Student: The site on this tetratricopeptide repeat-containing protein from Dokdonia mixes exposed hydrophobic side chains with a run of acidic ones and several lysines. How can a 93-residue minibinder cover the greasy parts while satisfying the charges?

The target sequence is: MEKLNEEDISKLKNAIKLQKNDSDEEALSILWDLYKRNSENGKVIGLLGLILAKTGQRAKAIPYLEKAITISPRNELVSMSLYISYAEIEKHDITFNVIFEYLKLYPADLYLITLEELLEGLLEGYGTTYKDKIIFYAIKNEVPIPVELQ

The starting binder is: GFRYAVPEGMTRDQVLRRVQRFVRALRREGALDVDEDGNLEYRASDGSTRTVHLDDLPELSYEELIDAANWLFDQLFKDKLLRDEEFMGRRRR

The two are predicted to dock like this:
Amino acid sequence: MEKLNEEDISKLKNAIKLQKNDSDEEALSILWDLYKRNSENGKVIGLLGLILAKTGQRAKAIPYLEKAITISPRNELVSMSLYISYAEIEKHDITFNVIFEYLKLYPADLYLITLEELLEGLLEGYGTTYKDKIIFYAIKNEVPIPVELQ
Amino acid sequence: GFRYAVPEGMTRDQVLRRVQRFVRALRREGALDVDEDGNLEYRASDGSTRTVHLDDLPELSYEELIDAANWLFDQLFKDKLLRDEEFMGRRRR
């Protein structure tokens, strides 16, 4: 992964602090400047995508989130933001693929929430094409399976 | 309404369960920001600050639950972003 110099590390930390205080436009301004000099840094790209998604610029966020997950595939936050962005634009097959590609490689933490919701969705007729994979990853991550699906 | 954490088509009860799961996740991490009385402050889509006691989450309207879900997901993002060593780079503390 491309490394940041000391000045840019300090700027990245400032952008994170600004985002924490809901100063998203100021954080984006810093991140665009960082991106110009660090276009292959997964931390810069990922945070840029996350804030773009947070501020309603999902279509714009998707290419940055995809690039960030290629560079740093075990970032669960980036993976989740990516699937939510695809779900919002109704790209459902891609949405499931993003979730499963992460869970194929890494254990769920935040994705425990998603697995529980996907199981409930099966009971309501949502995502039935992916039933076997949903159940497989739920079992693998020790999420209880509703009796109705057993 | 703007939908950051809640895709289209979720029922009110589904959104409530998602909100409760976010609360549980933040509490597990020690990152749930509530006052001493158990009240959660969140920013609604209209820009206003709202207050709800955690026990009263089931009483929120659909739109209020969407707003709470967005806010809680953002807090979860902030907490995980701060704790993720790979994302945060070399500096700790």
């Amino acid at each position: 992964m491309e490394k940041l110099n000391e000045e840019d590390i300090s700027k990245l930390k400032n952008a994170i602090k600004l985002q924490k205080n809901d100063s998203d436009e100021e954080a984006l301004s810093i991140l665009w400047d960082l991106y110009k000099r660090n276009s292959e840094n997964g931390k810069v790209i990922g945070l840029l995508g996350l804030i773009l998604a947070k501020t309603g610029q999902r279509a714009k966020a998707i290419p940055y989130l995809e690039k960030a997950i290629t560079i740093s595939p075990r970032n669960e936050l980036v993976s989740m933001s990516l699937y939510i962005s695809y779900a919002e634009i109704e790209k459902h097959d891609i949405t499931f693929n993003v979730i499963f590609e992460y869970l194929k490689l890494y254990p769920a933490d935040l994705y425990l929430i998603t697995l529980e919701e996907l199981l409930e969705g099966l009971l309501e007729g949502y995502g039935t094409t992916y039933k076997d994979k949903i159940i497989f990853y739920a079992i693998k991550n020790e999420v209880p399976i509703p009796v109705e699906l057993q | 309404g703007f939908r950051y954490a809640v895709p289209e088509g979720m029922t009110r009860d589904q959104v409530l369960r998602r909100v409760q799961r976010f609360v549980r996740a933040l509490r597990r991490e020690g990152a749930l920001d509530v006052d001493e009385d158990g009240n959660l402050e969140y920013r609604a889509s209209d820009g206003s600050t709202r207050t709800v006691h955690l026990d009263d989450l089931p009483e929120l309207s659909y739109e209020e639950l969407i707003d709470a879900a967005n806010w809680l997901f953002d807090q979860l993002f902030k907490d995980k972003l701060l704790r993720d060593e790979e994302f945060m780079g070399r500096r700790r503390r």

Tutor: The structures and binding outcomes here are all computed, with no experimental measurement behind them. At the start, the binder's first helix faces the target's acidic Asp109, Glu116, Glu117, Glu120 and Glu124. Its third helix covers target Leu47, Leu50 and Leu77. Each round makes changes to the working design, the best binder so far, and is compared with it.

Student: Could P7L+R18N+L81M weaken the interaction with the target?

Tutor: Yes, it likely weakens it. Before the changes, the binder's loop residue Pro7 rests on target Ala87, Arg18 in the first helix pairs with target Glu117, and Leu81 in the third touches target Leu47. The variant cannot be placed reliably, so its contacts are unknown. Asparagine cannot form that salt bridge, which may contribute.

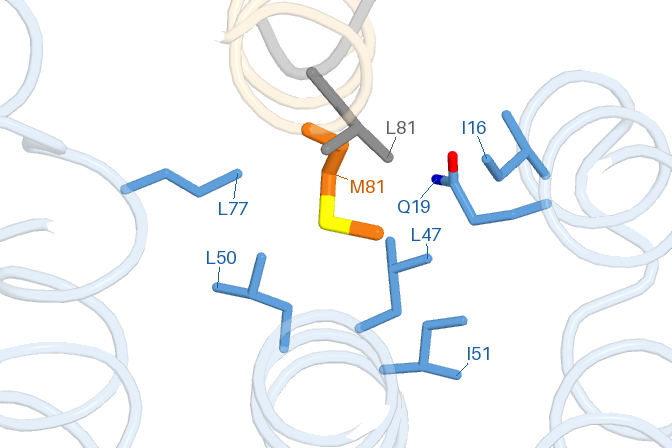
L81M near target Ile16, Leu47 and Leu77, with the old side chain gray, the new one orange and target residues blue. Here and below, any dashes link polar atoms that lie close in one sampled model; only those that persist from model to model count as bonds in the text.

Student: Does L81I+R90A hold the target more firmly than the working design does?

Tutor: Yes, more firmly by prediction, and it becomes the working design. Binder position 81 trades target Leu47 for Ile16 and Leu77, while position 90, also in the third helix, makes no lasting contact either way. Branched isoleucine may fit this hydrophobic patch better, though it isn't tested alone. Binder Arg24 also gains a salt bridge to target Glu116.

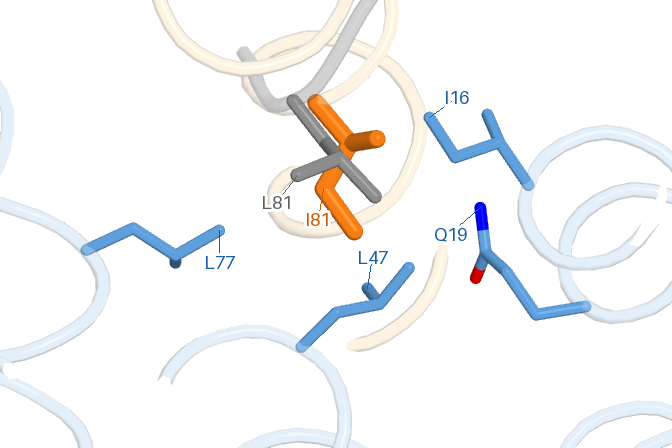
L81I beside target Ile16, Gln19, Leu47 and Leu77.

Student: Is binding gained or reduced with V6T+R21A+D84Y?

Tutor: Reduced, in the model, and the binder sits differently. Its Arg21, in the first helix, lies on target Ile113 and bridges to Glu116 and Glu120; the short, neutral alanine meets target Asp109 instead. Binder Tyr84 loses aspartate's hydrogen bond to target Asn75, and Thr6 loses a marginal contact.

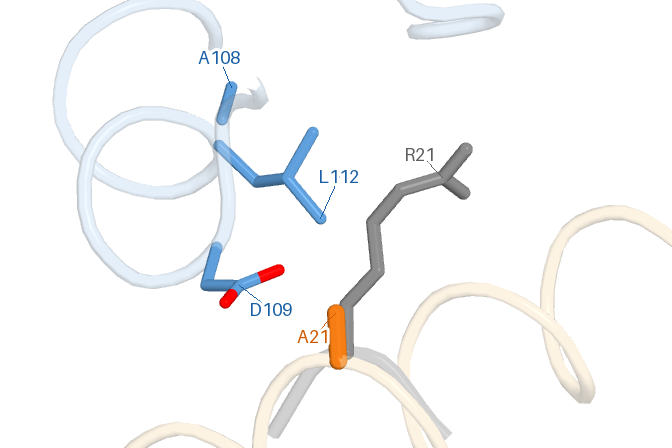
R21A near target Ala108, Asp109 and Leu112, with the old binder overlaid on the new pose.

Student: Does the R17H+K80F variant lose affinity?

Tutor: Yes, the predicted loss is large, and no dependable pose emerges. Binder Arg17, in the first helix, pairs with target Glu120 and Glu124, while Lys80, in the third, pairs with target Asp109. Mostly neutral histidine and nonpolar phenylalanine would probably leave these acids without partners.

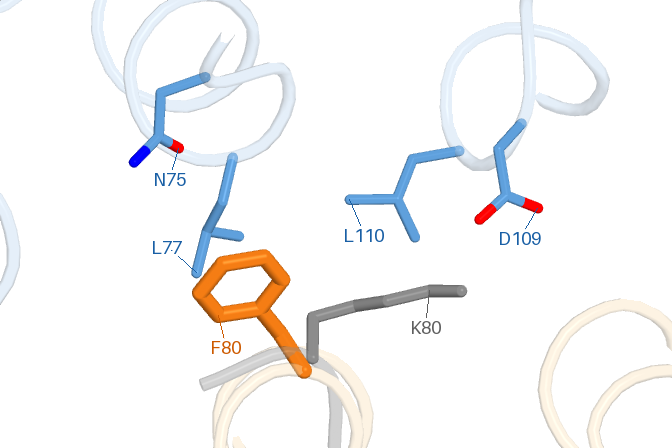
K80F near target Leu77, Asp109 and Leu110, overlaid on the earlier pose.

Student: Characterise the binding outcome of A25I+L76A.

Tutor: Impaired binding is predicted. Binder position 25, in the first helix, touches target Ile113 before and after. Position 76, in the third, grazes target Leu110 and Ile113 as leucine, and only Leu110 as alanine. These small differences don't clearly explain the result.

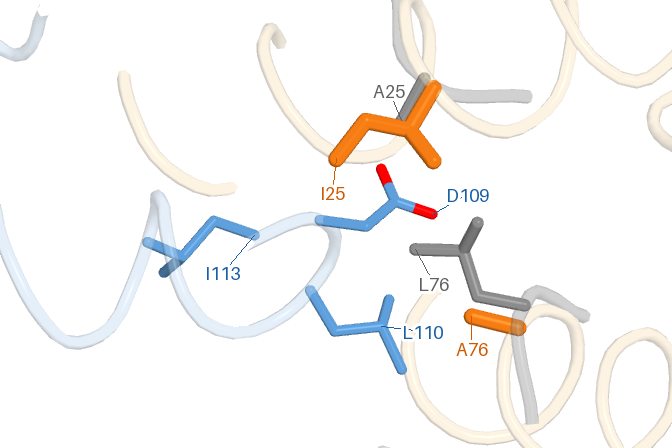
A25I+L76A near target Asp109, Leu110 and Ile113, with the old binder overlaid on the new pose.

Student: Could Y4F+E41R+E86D weaken the interaction?

Tutor: Yes, it likely weakens it greatly. The binder's loop residue Tyr4 lies against target Ala53 and Lys54, with a backbone hydrogen bond to Arg58; in the shifted pose, phenylalanine merely brushes target Ile113. Shortening binder Glu86 trades target Lys43 for Asn75, and strand position 41 stays out of contact. Binder Arg17 also loses target Glu120, so the damage seems widespread.

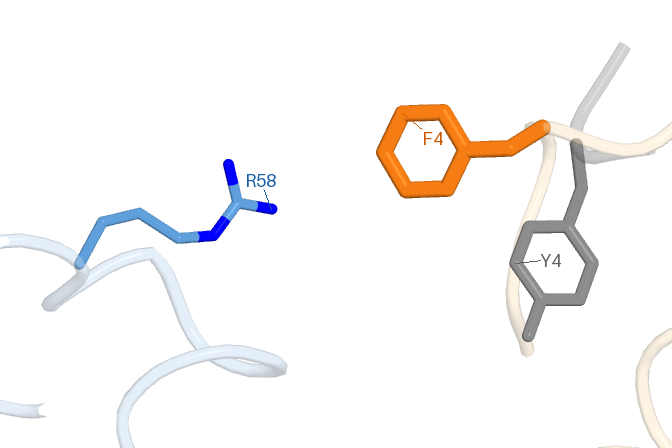
Y4F near target Arg58, with the old binder overlaid on the new pose.

Student: Would E8K+F73Y+I81R grip more firmly than the working design?

Tutor: No, less firmly, and in another orientation, according to the model. The binder's loop position 8 loses its backbone hydrogen bond to target Glu88, and third-helix position 73 moves from target Ile84 to Leu110 and Ile113. Binder Arg81 keeps target Leu77 but swaps Ile16 for Gln19 and Lys20. A charge may be awkward on this hydrophobic patch.

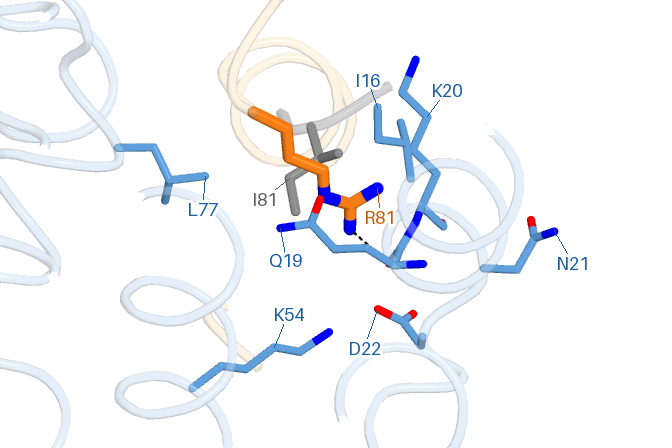
I81R among target Ile16, Gln19, Lys20 and Leu77.

Student: Is binding gained or reduced with R17H+I81D?

Tutor: Sharply reduced, by prediction. The binder settles differently, and neither new residue keeps a stable contact. Its salt bridges to target Glu120 and Glu124 go, along with its packing on target Ile16 and Leu77. Burying aspartate there would plausibly cost too much hydration.

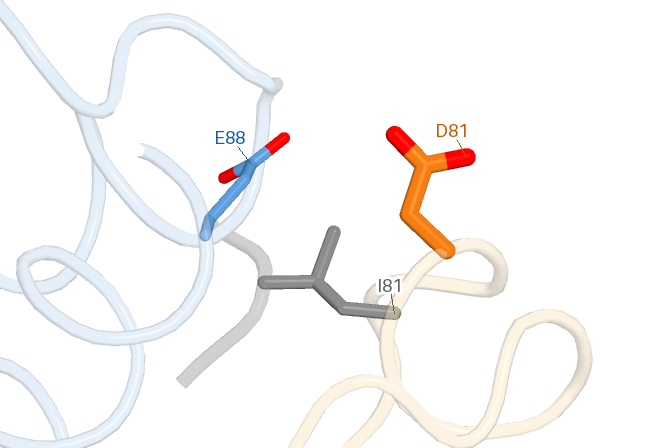
I81D with target Glu88, the old binder overlaid on the new pose.

Student: Does R17I+R18E+R21W lose affinity?

Tutor: Yes, a large loss is expected, with no trustworthy placement. These first-helix arginines pair with target Glu116, Glu117, Glu120 and Glu124. Two hydrophobic residues and an acid would presumably turn that attraction into repulsion.

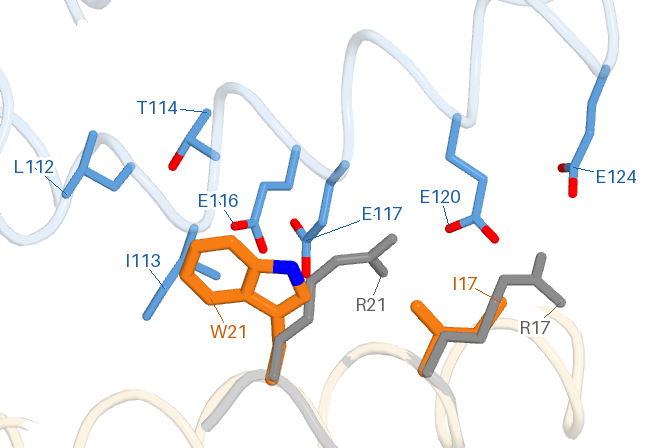
R21W+R17I near target Glu116, Glu117, Glu120 and Glu124, overlaid on the earlier pose.

Student: How would you characterise E8Y+I81F?

Tutor: Modelled binding is impaired. Binder Tyr8 leaves target Glu88 for Leu118, Gly121 and Tyr126. Binder Phe81 keeps target Ile16 and exchanges Leu77 for Lys43 and Leu47. The pose shifts and binder Arg24 loses target Glu116, so the bulky rings may gain packing at the expense of alignment.

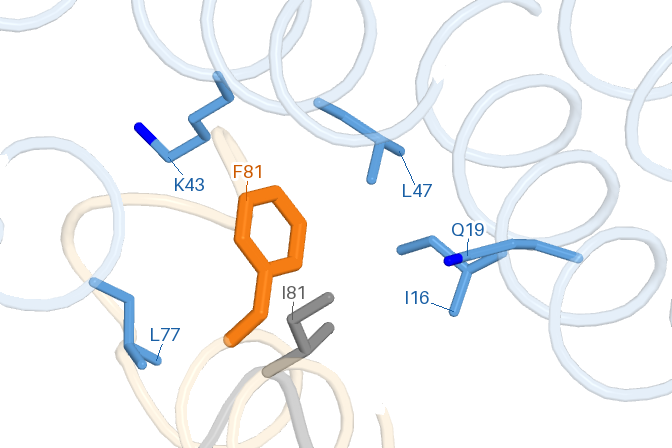
I81F among target Ile16, Lys43, Leu47 and Leu77.

Student: Could R21Y+K78Q+L82D weaken the interaction?

Tutor: Unlikely; it should stay similar, and the working design is kept. Binder Tyr21 lies on target Leu112 and Glu116 without salt bridges, but as the pose slides, binder Arg17 and Arg18 pair with Glu116, perhaps compensating. In the third helix, Gln78 sheds both an attraction to target Asp22 and a repulsion from Lys54. Binder Asp82 gives up leucine's contact with target Lys20.

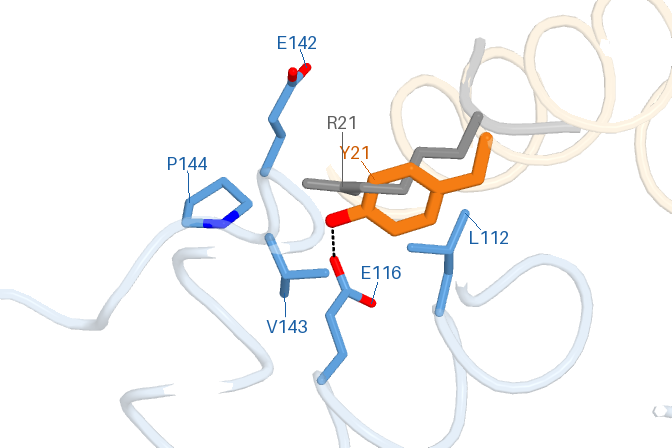
R21Y near target Leu112 and Glu116, with the old binder overlaid on the new pose.

Student: Does R3K+A5E+R21Q bind more firmly than the working design?

Tutor: No, less firmly, the prediction says. Binder loop positions 3 and 5 lose their faint contacts with target Arg58. In a different pose, binder Gln21 leaves its acidic partners for target Leu112 and the backbone of Glu142. The missing charge may matter, though the tyrosine variant suggests it can be offset.

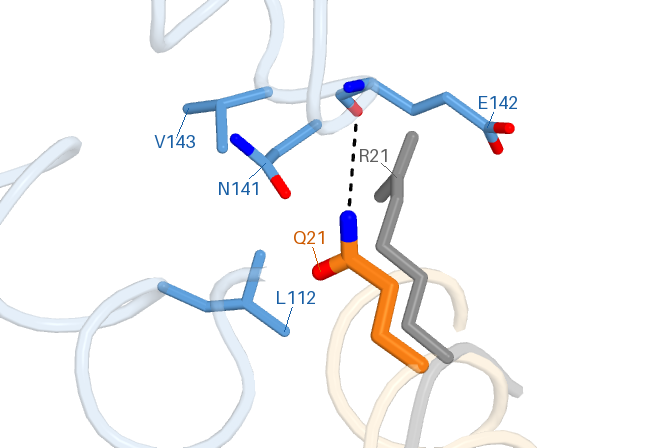
R21Q near target Leu112 and Glu142, with the old binder overlaid on the new pose.

Student: Is binding gained or reduced with Q14N+W71I+F87V?

Tutor: Greatly reduced in the calculation, which finds no convincing pose. Binder Gln14 only skims target Glu124, and Trp71 has no regular target contact, though it could support the binder's fold. Third-helix Phe87 covers target Lys43, Leu47 and Leu50, an area valine is probably too small to span.

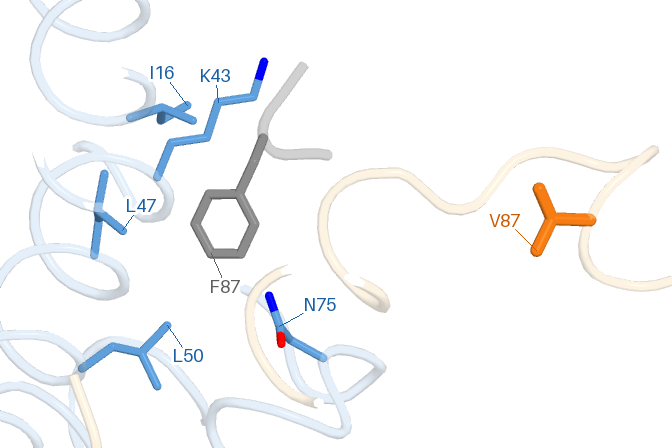
F87V near target Lys43, Leu47 and Leu50, overlaid on the earlier pose.

Student: Does Y4Q+D84Y lose affinity?

Tutor: Yes, predicted affinity is lost. Binder Gln4 lets go of target Ala53, Lys54 and Arg58, and Tyr84 again loses the hydrogen bond to target Asn75. The pose shifts, taking binder Phe87 off target Leu47. Since phenylalanine also loses the contacts at position 4, both ring and hydroxyl may count.

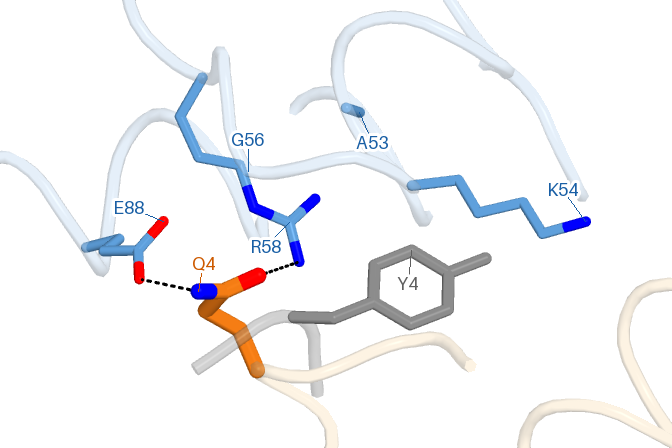
Y4Q near target Ala53, Lys54 and Arg58.

Student: Characterise the outcome of R21K+E29R+M88E.

Tutor: Much improved binding is predicted, and this becomes the working design. At binder position 29 in the first helix, a repulsion from target Asp109 turns into a salt bridge. Binder Lys21 keeps its packing on target Ile113 and its bridge to Glu120, though not to Glu116. Third-helix position 88 leaves target Ile16 and just reaches Lys43. Elsewhere, binder Lys80 gains target Glu76 and Leu77, while Phe87 comes off target Leu47 and Leu50. The charge reversal at 29 is an appealing explanation, but nothing isolates it.

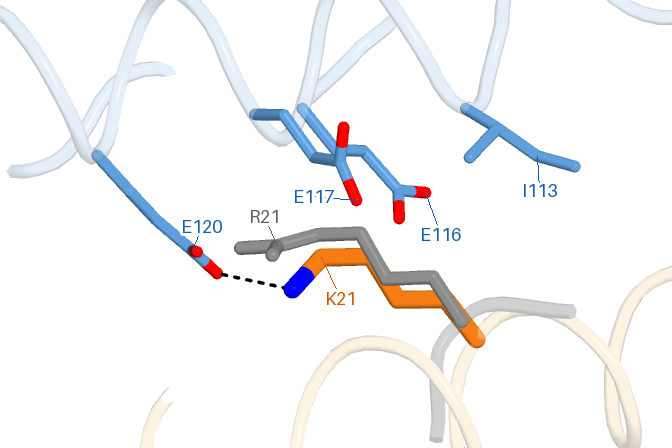
R21K beside target Ile113, Glu116, Glu117 and Glu120.

Student: Could R17H+R92E weaken the interaction?

Tutor: Yes, it likely weakens it severely, leaving no reliable pose. Binder Arg92, at the end of the third helix, sits near target Lys43, so an acid should relieve repulsion. Any such benefit seems outweighed by removing the arginine that bridges target Glu120 and Glu124.

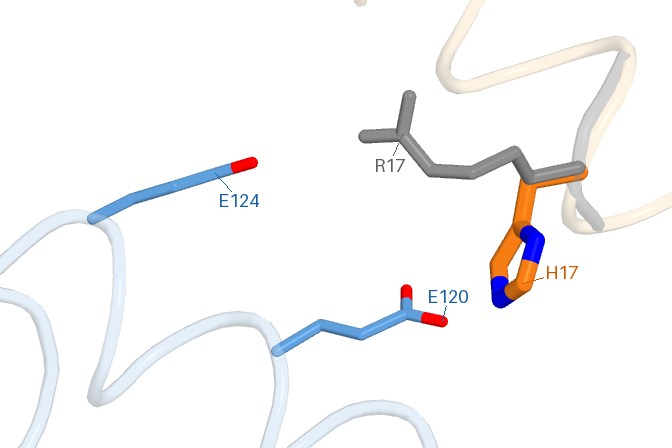
R17H near target Glu120 and Glu124, overlaid on the earlier pose.

Student: Does R17H+R28H+D74I hold on more firmly than the working design?

Tutor: No, far less firmly in the model, and in a different pose. Neither histidine engages the target, so binder position 17 loses both salt bridges and 28 its light touch on target Leu112. Third-helix Ile74 escapes repulsion from target Asp22 and meets Gln19, but replaces a salt bridge to Lys54 with packing alone.

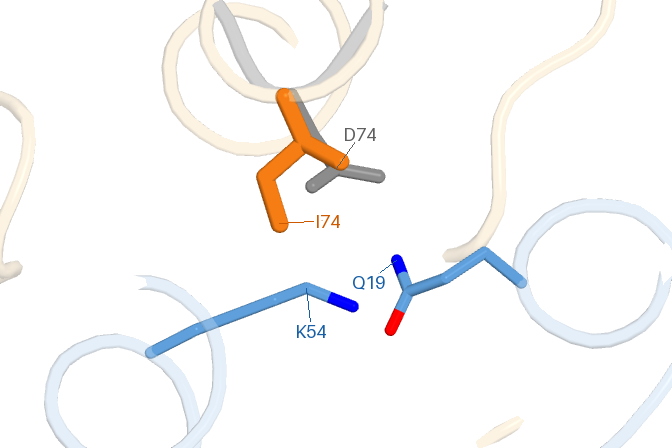
D74I near target Gln19 and Lys54, with the old binder overlaid on the new pose.

Student: Which design comes out best overall?

Tutor: The one carrying L81I+R90A and R21K+E29R+M88E. It is predicted to bind far better than the start, with a confidently modelled interface.

Its sequence is: GFRYAVPEGMTRDQVLRRVQKFVRALRRRGALDVDEDGNLEYRASDGSTRTVHLDDLPELSYEELIDAANWLFDQLFKDKILRDEEFEGARRR

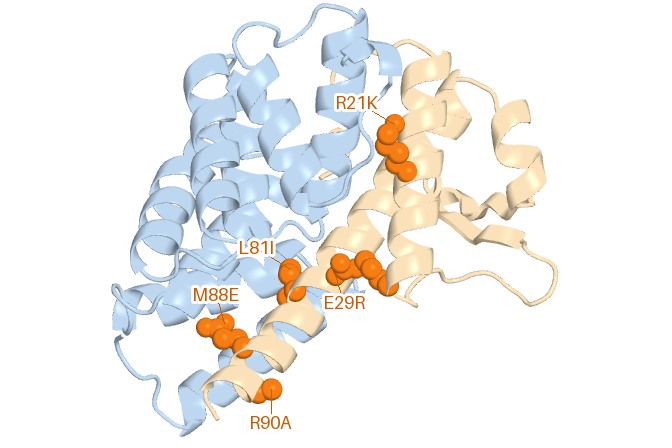
The final complex, with the target pale blue, the binder pale orange and the changed side chains as orange spheres.

Student: What does this target want from a binder?

Tutor: The predictions favor long, positive side chains along the first helix: binder Arg17 for target Glu120 and Glu124, Arg18 for Glu117, Lys21 for Glu120, Arg24 for Glu116 and Arg29 for Asp109. Every variant replacing Arg17 fares much worse, although each carries other changes too.

On the third helix, they favor hydrophobic Phe77 and Ile81 over the target's Leu47, Leu50 and Leu77 patch. Around them, binder Asp74, Lys78 and Lys80 supply opposite charges for target Lys54, Asp22, and Glu76 with Asp109, respectively. The binder's Tyr4 adds ring packing and a hydrogen bond to target Ser81.

With the caution that changes come in groups, the predictions argue against acids facing the acidic run, replacing Arg17 or Tyr4, and charged or aromatic side chains at binder position 81.